The target is bacterial D-sedoheptulose 7-phosphate isomerase.

Target sequence: MNTDAMKSEFTKQLADSVAVKQKLAKECGATMAEIAAVLVSAFRTGKRVYWCGNGGSFTDCHHIVGELVGRYGYDRAPLPSFVLAAGVASLTAIANDYGYEQIFSREAEACIQKGDVLVGLSTSGNSKNVCAALEVARKKGATTIGWAGEKKARIDEVCDLVLHVPSAHTPRIQECHIAVGHVVCDIIERTLFPKA

Starting minibinder sequence: GVHAEDFIPAVLASIEVRRLLRRSRRPGTRRAAQQALRDVARFAQAYVDMVAARTQSPELFRRRERDAEVALRRYRASLRVVAGQ

Structure prediction before any mutation:
Amino acid sequence: MNTDAMKSEFTKQLADSVAVKQKLAKECGATMAEIAAVLVSAFRTGKRVYWCGNGGSFTDCHHIVGELVGRYGYDRAPLPSFVLAAGVASLTAIANDYGYEQIFSREAEACIQKGDVLVGLSTSGNSKNVCAALEVARKKGATTIGWAGEKKARIDEVCDLVLHVPSAHTPRIQECHIAVGHVVCDIIERTLFPKA
Amino acid sequence: GVHAEDFIPAVLASIEVRRLLRRSRRPGTRRAAQQALRDVARFAQAYVDMVAARTQSPELFRRRERDAEVALRRYRASLRVVAGQ
Repeated sequence: MNTDAMKSEFTKQLADSVAVKQKLAKECGATMAEIAAVLVSAFRTGKRVYWCGNGGSFTDCHHIVGELVGRYGYDRAPLPSFVLAAGVASLTAIANDYGYEQIFSREAEACIQKGDVLVGLSTSGNSKNVCAALEVARKKGATTIGWAGEKKARIDEVCDLVLHVPSAHTPRIQECHIAVGHVVCDIIERTLFPKA
Repeated sequence: GVHAEDFIPAVLASIEVRRLLRRSRRPGTRRAAQQALRDVARFAQAYVDMVAARTQSPELFRRRERDAEVALRRYRASLRVVAGQ
């Protein structure tokens, strides 16, 4: 691939990313606002917010939790948010003894309580370990939220709310997931810790 | 007017209504829950449209605010019907 072809590829993929974000804003505004409202309410009432996802979605979960436990825009009290399977020892033990499908759900069973929230990230909407954790969380009386791509999937059967990014292309979906994550963190911070 | 204080309870109520719909087999309860979900969804959309209109024009904002006020009253009425089931 020559330099002109490389430049063209960046232009094309960045334009695609812009187009999906514009479509997201037009089609999913109410759903995104609803998700933010649930998270604000959970923190306001002393509940915990948990996150899970695989691969790039796992790193997105850590990124978002870093914004909540640390800070997003300014100094404020930390918020109680966690990534399931963040501990590598328990991750490997659960995967070895119970199977990779249970790495999030077993921790959800131990930790999630009534009134908590679990957000599961799955670009396909069919990640078995994410959906298993959402099922456990729902049975425990938590609010369940899914972030996925455009297709209806297993995640719709186990969540109270689902964000369907209007794309079938995993990189474009994940770009939107982290963008939404930033906006959600901003809204949560500004709502719970308003500046004078 | 319509504010964020009206929106958060509507979202939480819709989640509880969806849960009721999943567990109930009573046709009257199911019909009332389905109507409430439609009315909350209309309110949520009207609220988002109102917020978006704030930066465009005062006339558009006032129209969207009236739409949101109507939707707010309607969803609250639908929730009362659910509660009477």

Every structure and outcome described here is a prediction, and none comes from a measurement.

What happens when the starting design takes the mutation R19E, in its first helix?

R19E is predicted to weaken binding greatly. The binder's R19 forms a salt bridge with target D160 and a hydrogen bond to the backbone of target A142, whereas the glutamate variant cannot be placed reliably on the target. A negative side chain would probably be repelled by D160, and it has no hydrogen to donate to the backbone.

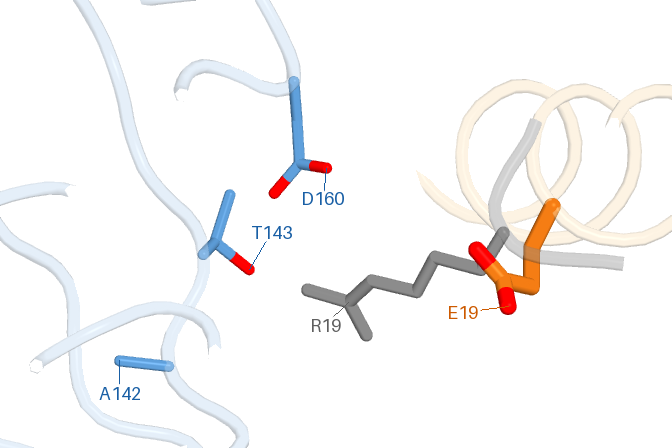
R19E is shown near target A142, T143 and D160, with the old side chain in gray, the new one in orange and the target's residues in blue. Here and below, any dashes link polar atoms that lie close in one sampled model; the description keeps to bonds found in a majority of the models.

How does the binder fare with aromatic rings side by side in the first helix, R18W/R19Y?

It is predicted to bind far more weakly than the starting design. The mutations remove the hydrogen bond from binder R18 to the backbone of target D160, along with the polar contacts of binder R19, and no convincing complex emerges. Bulky, uncharged rings may suit this acidic spot poorly, though their separate effects are unknown.

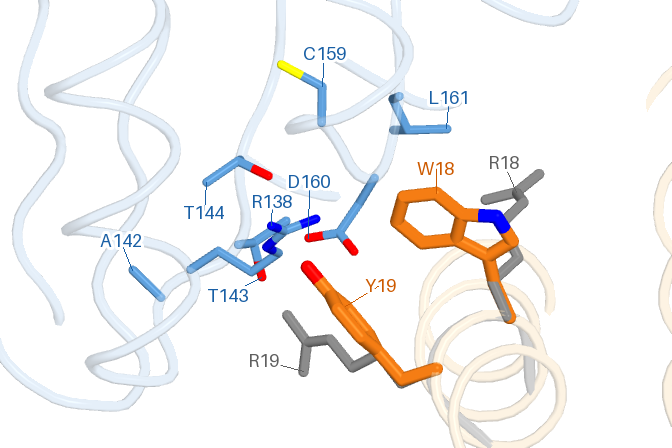
R18W/R19Y is laid onto the starting design's pose, near target residues including R138, A142, D160 and L161.

What does T55S do in the binder's second helix?

It is predicted to be harmless, leaving binding about the same. Neither threonine nor serine makes lasting contact with the target, so the lost methyl group probably matters little. With no gain, the mutation is not kept.

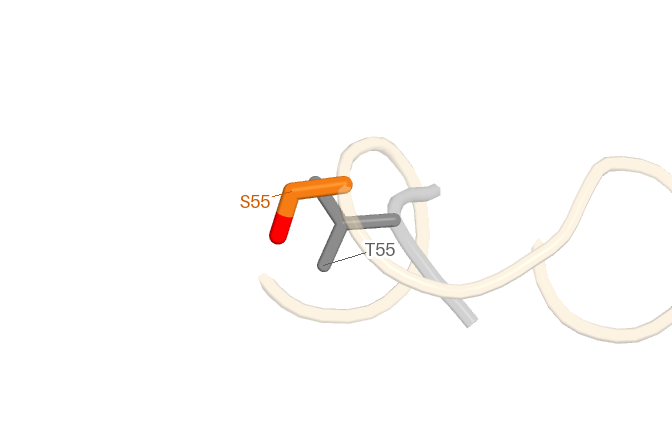
T55S is shown with no target residue close enough to be drawn.

What if a hydrophobic residue shrinks in each of those helices, with F7V/V48A?

The modelled interface deteriorates sharply. In the starting design, binder F7 rests against target A33, E34 and A37, while binder V48 covers target G29 and A30. With the smaller side chains, the binder has no well-defined position. Glycine and alanine offer a low, flat helical surface that may take larger residues to reach, but this trial cannot divide the loss between the mutations.

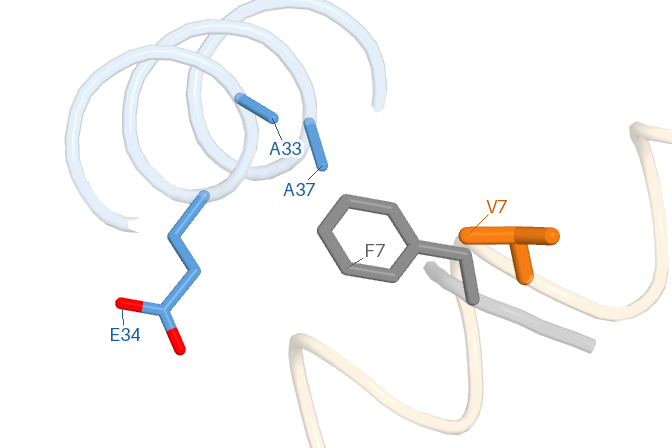
The F7V part of the pair is shown with target A33, E34 and A37.

What is the effect of a hydrophobic side chain at binder position 19, R19L?

R19L is predicted to diminish binding severely. Leucine can neither pair with the charge of target D160 nor donate a hydrogen bond to the backbone of target A142, and no dependable bound arrangement is found. This suggests that the trouble with glutamate goes beyond repulsion, since a neutral replacement is also very costly.

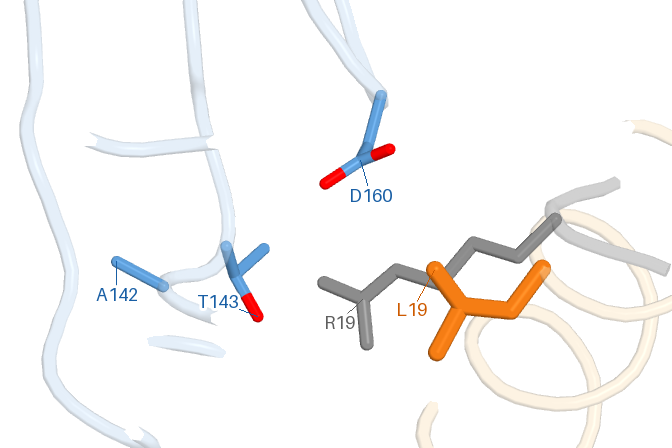
R19L is shown beside target A142, T143 and D160.

How do the first-helix mutations I15H/R19K work out together?

The pair is predicted to be very harmful. Binder I15 originally lies against target D160, the same residue that binder R19 engages, and the variant's placement is uncertain. Lysine preserves the positive charge, but its tip differs from arginine's, and histidine puts a polar ring where a hydrocarbon sat. Either could disturb the fit around D160.

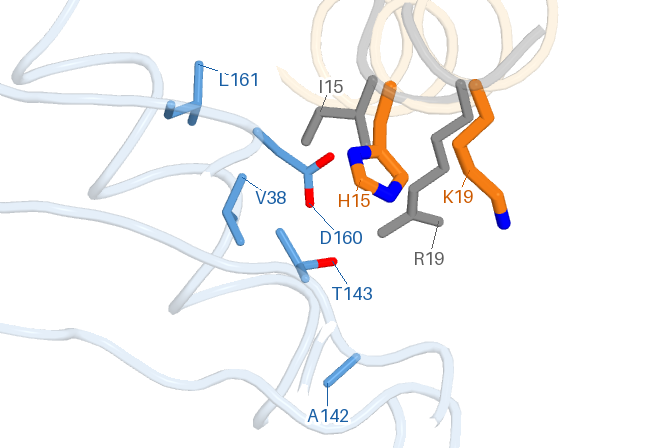
I15H/R19K is overlaid on the starting design's pose, with target V38, A142, T143, D160 and L161.

And what does R19K do alone?

It is predicted to weaken binding relative to the starting design, though less than the pair does. Binder K19 only grazes target G141 and D160, keeping neither the salt bridge nor the backbone hydrogen bond. Charge alone seems insufficient: arginine's longer reach and forked tip probably let it hold target D160 and A142 at once. The milder loss also suggests that I15H adds harm in the previous trial.

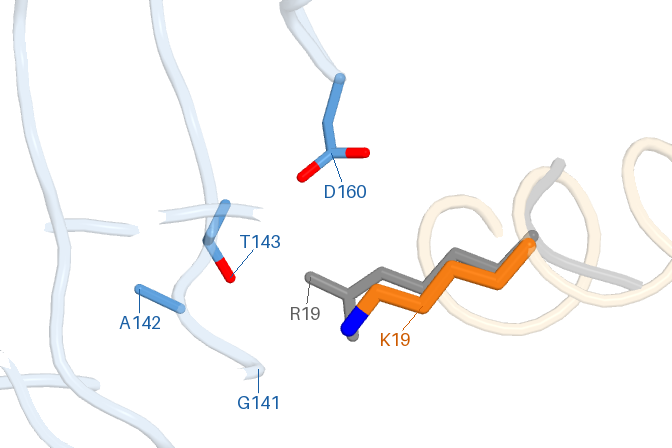
R19K is shown with target G141, A142, T143 and D160.

What about a flat ring at the same position, R19F?

This variant is predicted to bind much more weakly than the starting design, and it settles into no clear position on the target. Phenylalanine is planar like the tip of arginine, but lacks its charge and hydrogen-bond donors. Size and flatness apparently cannot stand in for the polar links to target A142 and D160.

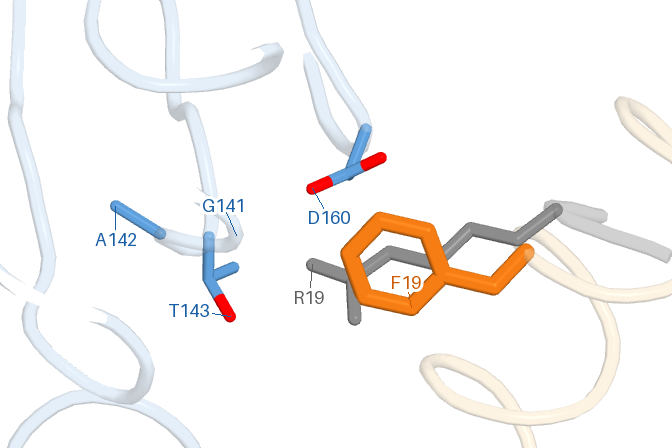
R19F is shown among target G141, A142, T143 and D160.

How does the binder respond to F7I in its first helix?

F7I is predicted to diminish binding greatly. The original ring spreads across target A33, E34 and A37, while isoleucine yields no trustworthy model of the complex. Both residues are hydrophobic, so shape is the likely difference: a shorter, branched side chain may not cover this shallow surface as a broad ring does.

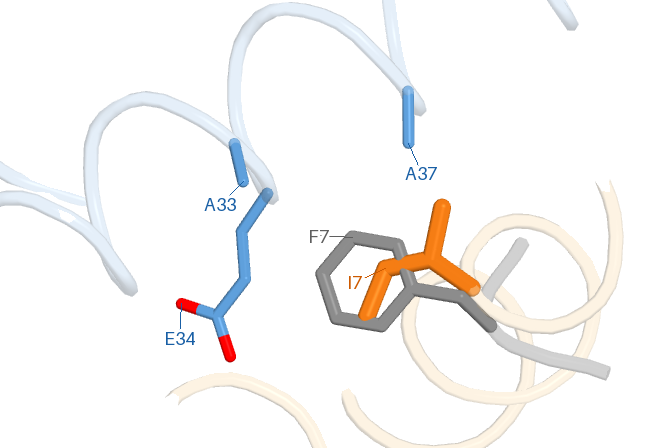
F7I is shown next to target A33, E34 and A37.

What does isoleucine do at binder position 19, as R19I?

The modelled interface deteriorates badly. Arginine's links to target A142 and D160 are given up, and where the binder sits becomes unclear. The result matches those for leucine and phenylalanine, supporting the view that this position depends on polar chemistry.

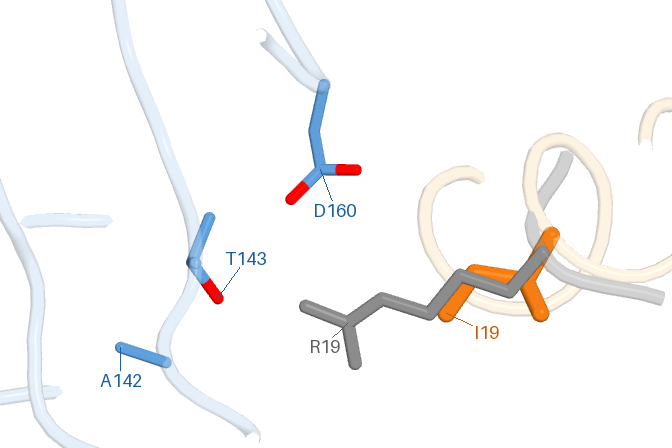
R19I is shown alongside target A142, T143 and D160.

What follows from R22Y, a turn farther along the first helix?

R22Y is predicted to weaken binding. Binder R22 has mixed surroundings, forming a salt bridge with target D160 while sitting near the positive charge of target R138. Tyrosine loses the bridge and merely brushes R138, and binder R19 now lies close to that positive charge. The variant may therefore give up an attraction without escaping repulsion.

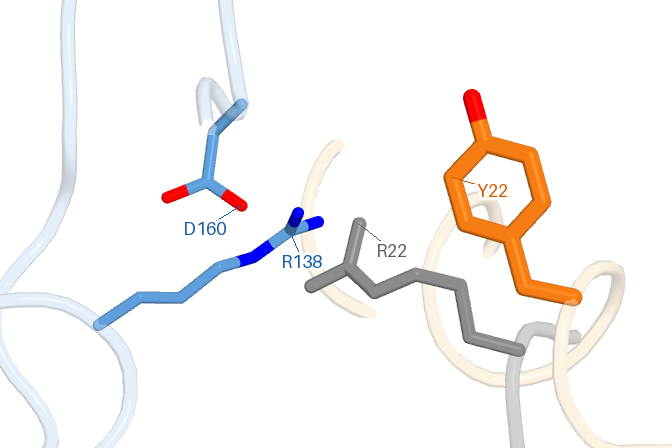
R22Y is shown with target R138 and D160.

What comes of adding an aromatic residue to both the first and second helices, with I8W/Q45F?

The variant is predicted to bind far more weakly than the starting design. Binder I8 originally sits against target A37, and binder Q45 just reaches target A30. After the mutations, the complex cannot be modelled with any certainty. Tryptophan may be too bulky for the space beside the target helix, although the phenylalanine could also be responsible.

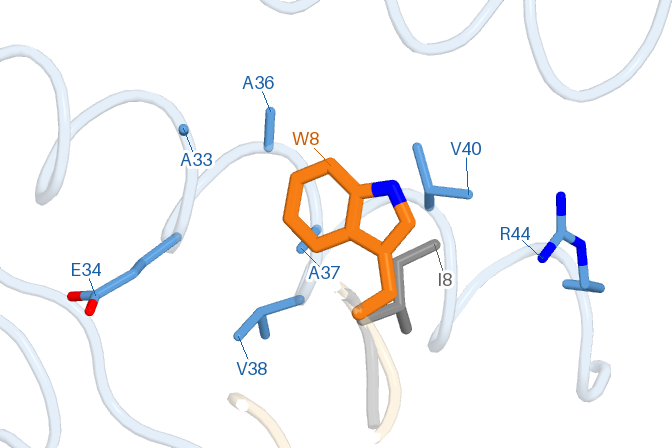
The I8W part of the pair is laid onto the starting design's pose, near target residues including A37, V40 and R44.

What about a small polar residue at binder position 22, R22T?

R22T is predicted to strengthen binding, and it replaces the starting design as the best design so far. Threonine has no persistent contact with the target, so both the bridge to target D160 and the close approach to target R138 disappear. Relief from repulsion may outweigh the lost attraction. Unlike tyrosine, threonine does this without binder R19 coming close to R138, which could explain their different outcomes.

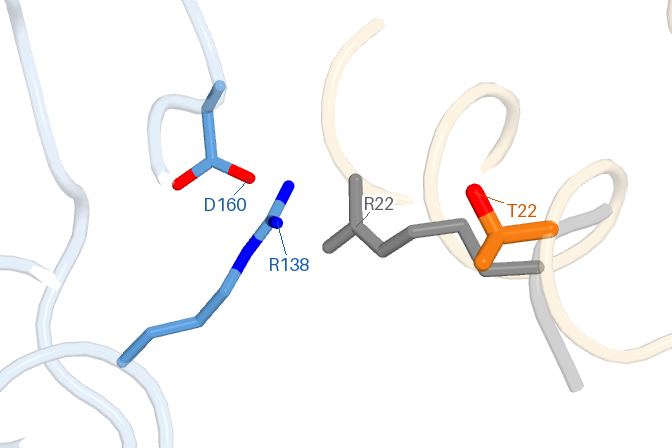
R22T is shown near target R138 and D160.

What does V11K do in the first helix of the R22T design?

V11K is predicted to be very harmful, so the R22T design stays in place. Binder V11 nestles against target E34 and A37, whereas the lysine variant finds no reliable seat. Although lysine could in principle pair with E34, a long, charged side chain probably fits poorly where a compact hydrophobic one is tucked between the helices.

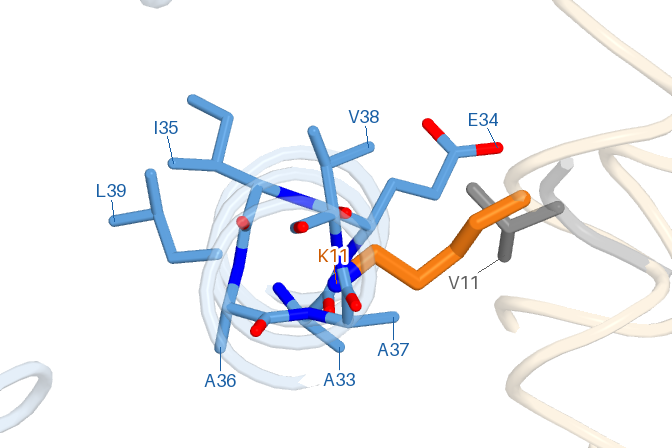
V11K is overlaid on the R22T design's pose, with target residues including E34, A37 and V38.

How does the same design respond to I8V, a turn earlier in that helix?

I8V is predicted to diminish binding and is not kept. Valine lies against target A37 just as isoleucine does, so the contacts do not explain the loss. Being one carbon smaller, it may fill the space less completely.

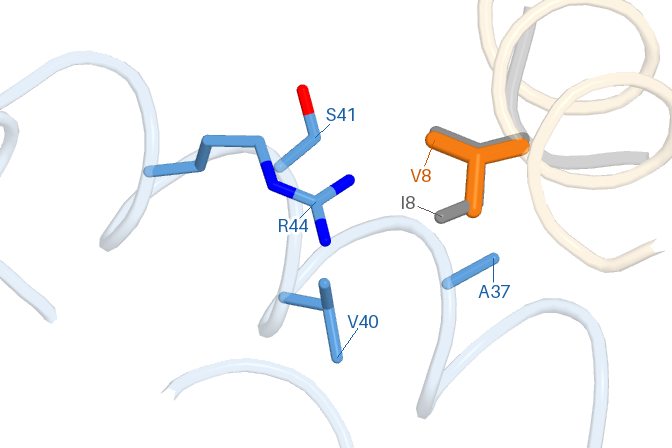
I8V is shown with target A37, V40, S41 and R44.

What happens with T22R/V40L, which returns arginine to position 22 and enlarges a residue in the second helix?

The pair is predicted to boost binding over the R22T design, giving a new best design so far. Binder R22 regains both its salt bridge with target D160 and its closeness to target R138. Binder L40 lightly touches target E34, where valine has no lasting contact.

Because T22R undoes the earlier mutation, this design differs from the start only by V40L, so the gain over the start belongs to the leucine. Its faint contact hardly explains that gain, and leucine's greater tendency to form a helix may contribute. Whether arginine or threonine is the better companion for L40 is untested.

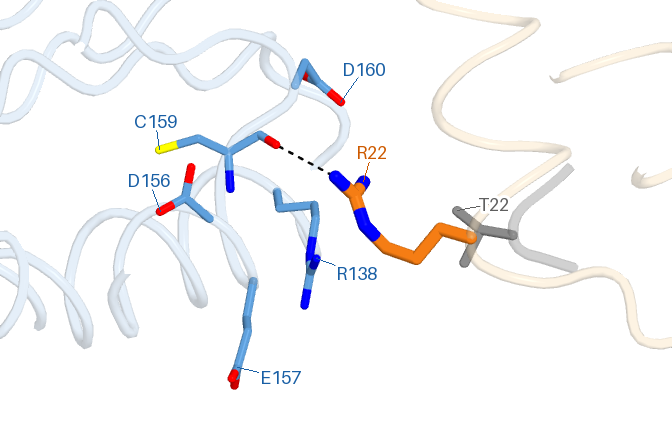
The T22R part of the pair is shown with target R138, D156, E157, C159 and D160.

What does A4L, near the start of the first helix, do to the V40L design?

The modelled interface improves, and A4L joins V40L in the best design so far. Alanine makes no sustained contact with the target, while leucine just reaches target T191. The neighbouring binder E5 also gains a salt bridge with target R44. The benefit may thus be partly indirect, with leucine settling this end of the helix where the two charges can meet.

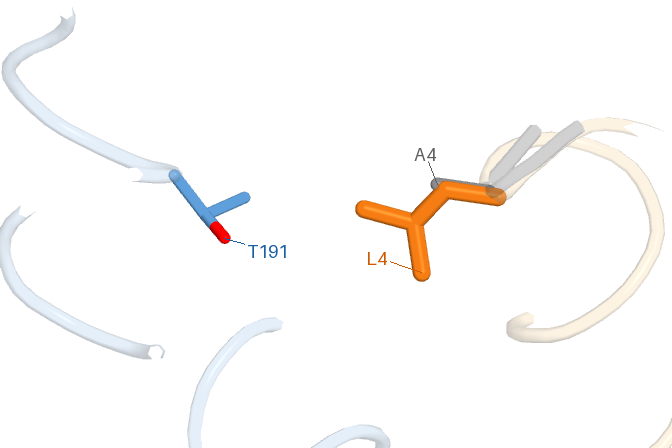
A4L is shown beside target T191.

How does that design fare with R18K/A44R, one mutation in each of the two helices?

It is predicted to bind far more weakly, and neither mutation is kept. In the best design so far, binder R18 forms a salt bridge with target E34 and leans on target L161, but lysine keeps no regular contact. Binder R44 retains alanine's packing against target A30 and E34, and adds a hydrogen bond to target T31 and a salt bridge with E34.

New contacts at one position are evidently no guarantee of a better design. Losing binder R18 may cost more than they provide, or the large residue at binder position 44 may crowd the interface. This trial cannot separate the two.

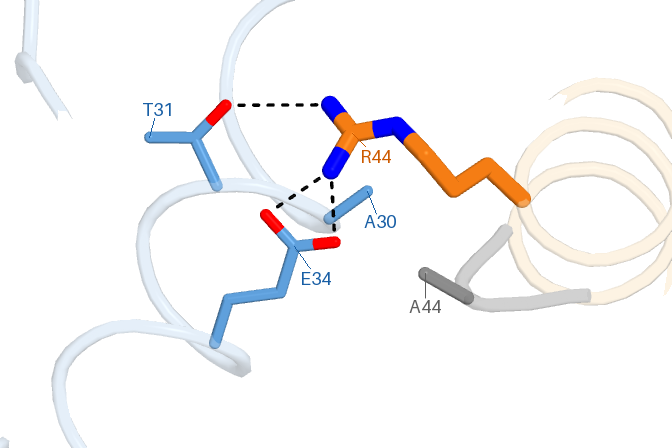
The A44R part of the pair is shown with target A30, T31 and E34.

Which design is best overall?

It is the starting design with A4L/V40L, which is predicted to bind far more tightly than the start and has a confidently modelled interface.

Final minibinder sequence: GVHLEDFIPAVLASIEVRRLLRRSRRPGTRRAAQQALRDLARFAQAYVDMVAARTQSPELFRRRERDAEVALRRYRASLRVVAGQ

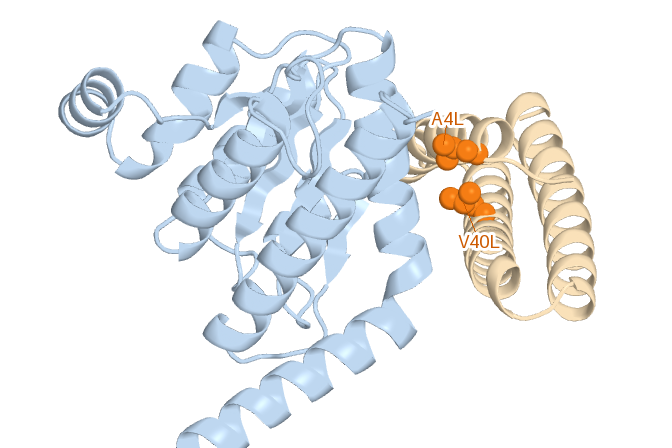
The final complex is shown with the target in pale blue, the binder in pale orange and the side chains changed by A4L/V40L as orange spheres.

What does this target want from a binder?

The predictions favor a helix that lays hydrophobic side chains along target A33 to S41 and presents arginines to the area around target D160. The hydrophobic face does best with a broad ring at binder position 7, isoleucine at 8 and compact valine at 11, with binder L12 and I15 continuing the row. Arginine at binder position 19 is the clearest preference, holding both target D160 and the backbone of target A142. Binder R18 and A44 also seem worth keeping, though neither is changed alone. Binder position 22 accepts arginine or threonine more readily than tyrosine, and leucines are favored at the edges of the interface, at binder positions 4 and 40.

The predictions argue against replacing binder R19, even with lysine, against shrinking binder F7 or I8, and against lysine at position 11. From paired mutations, they also suggest caution with tryptophan at binder position 8 and histidine at 15.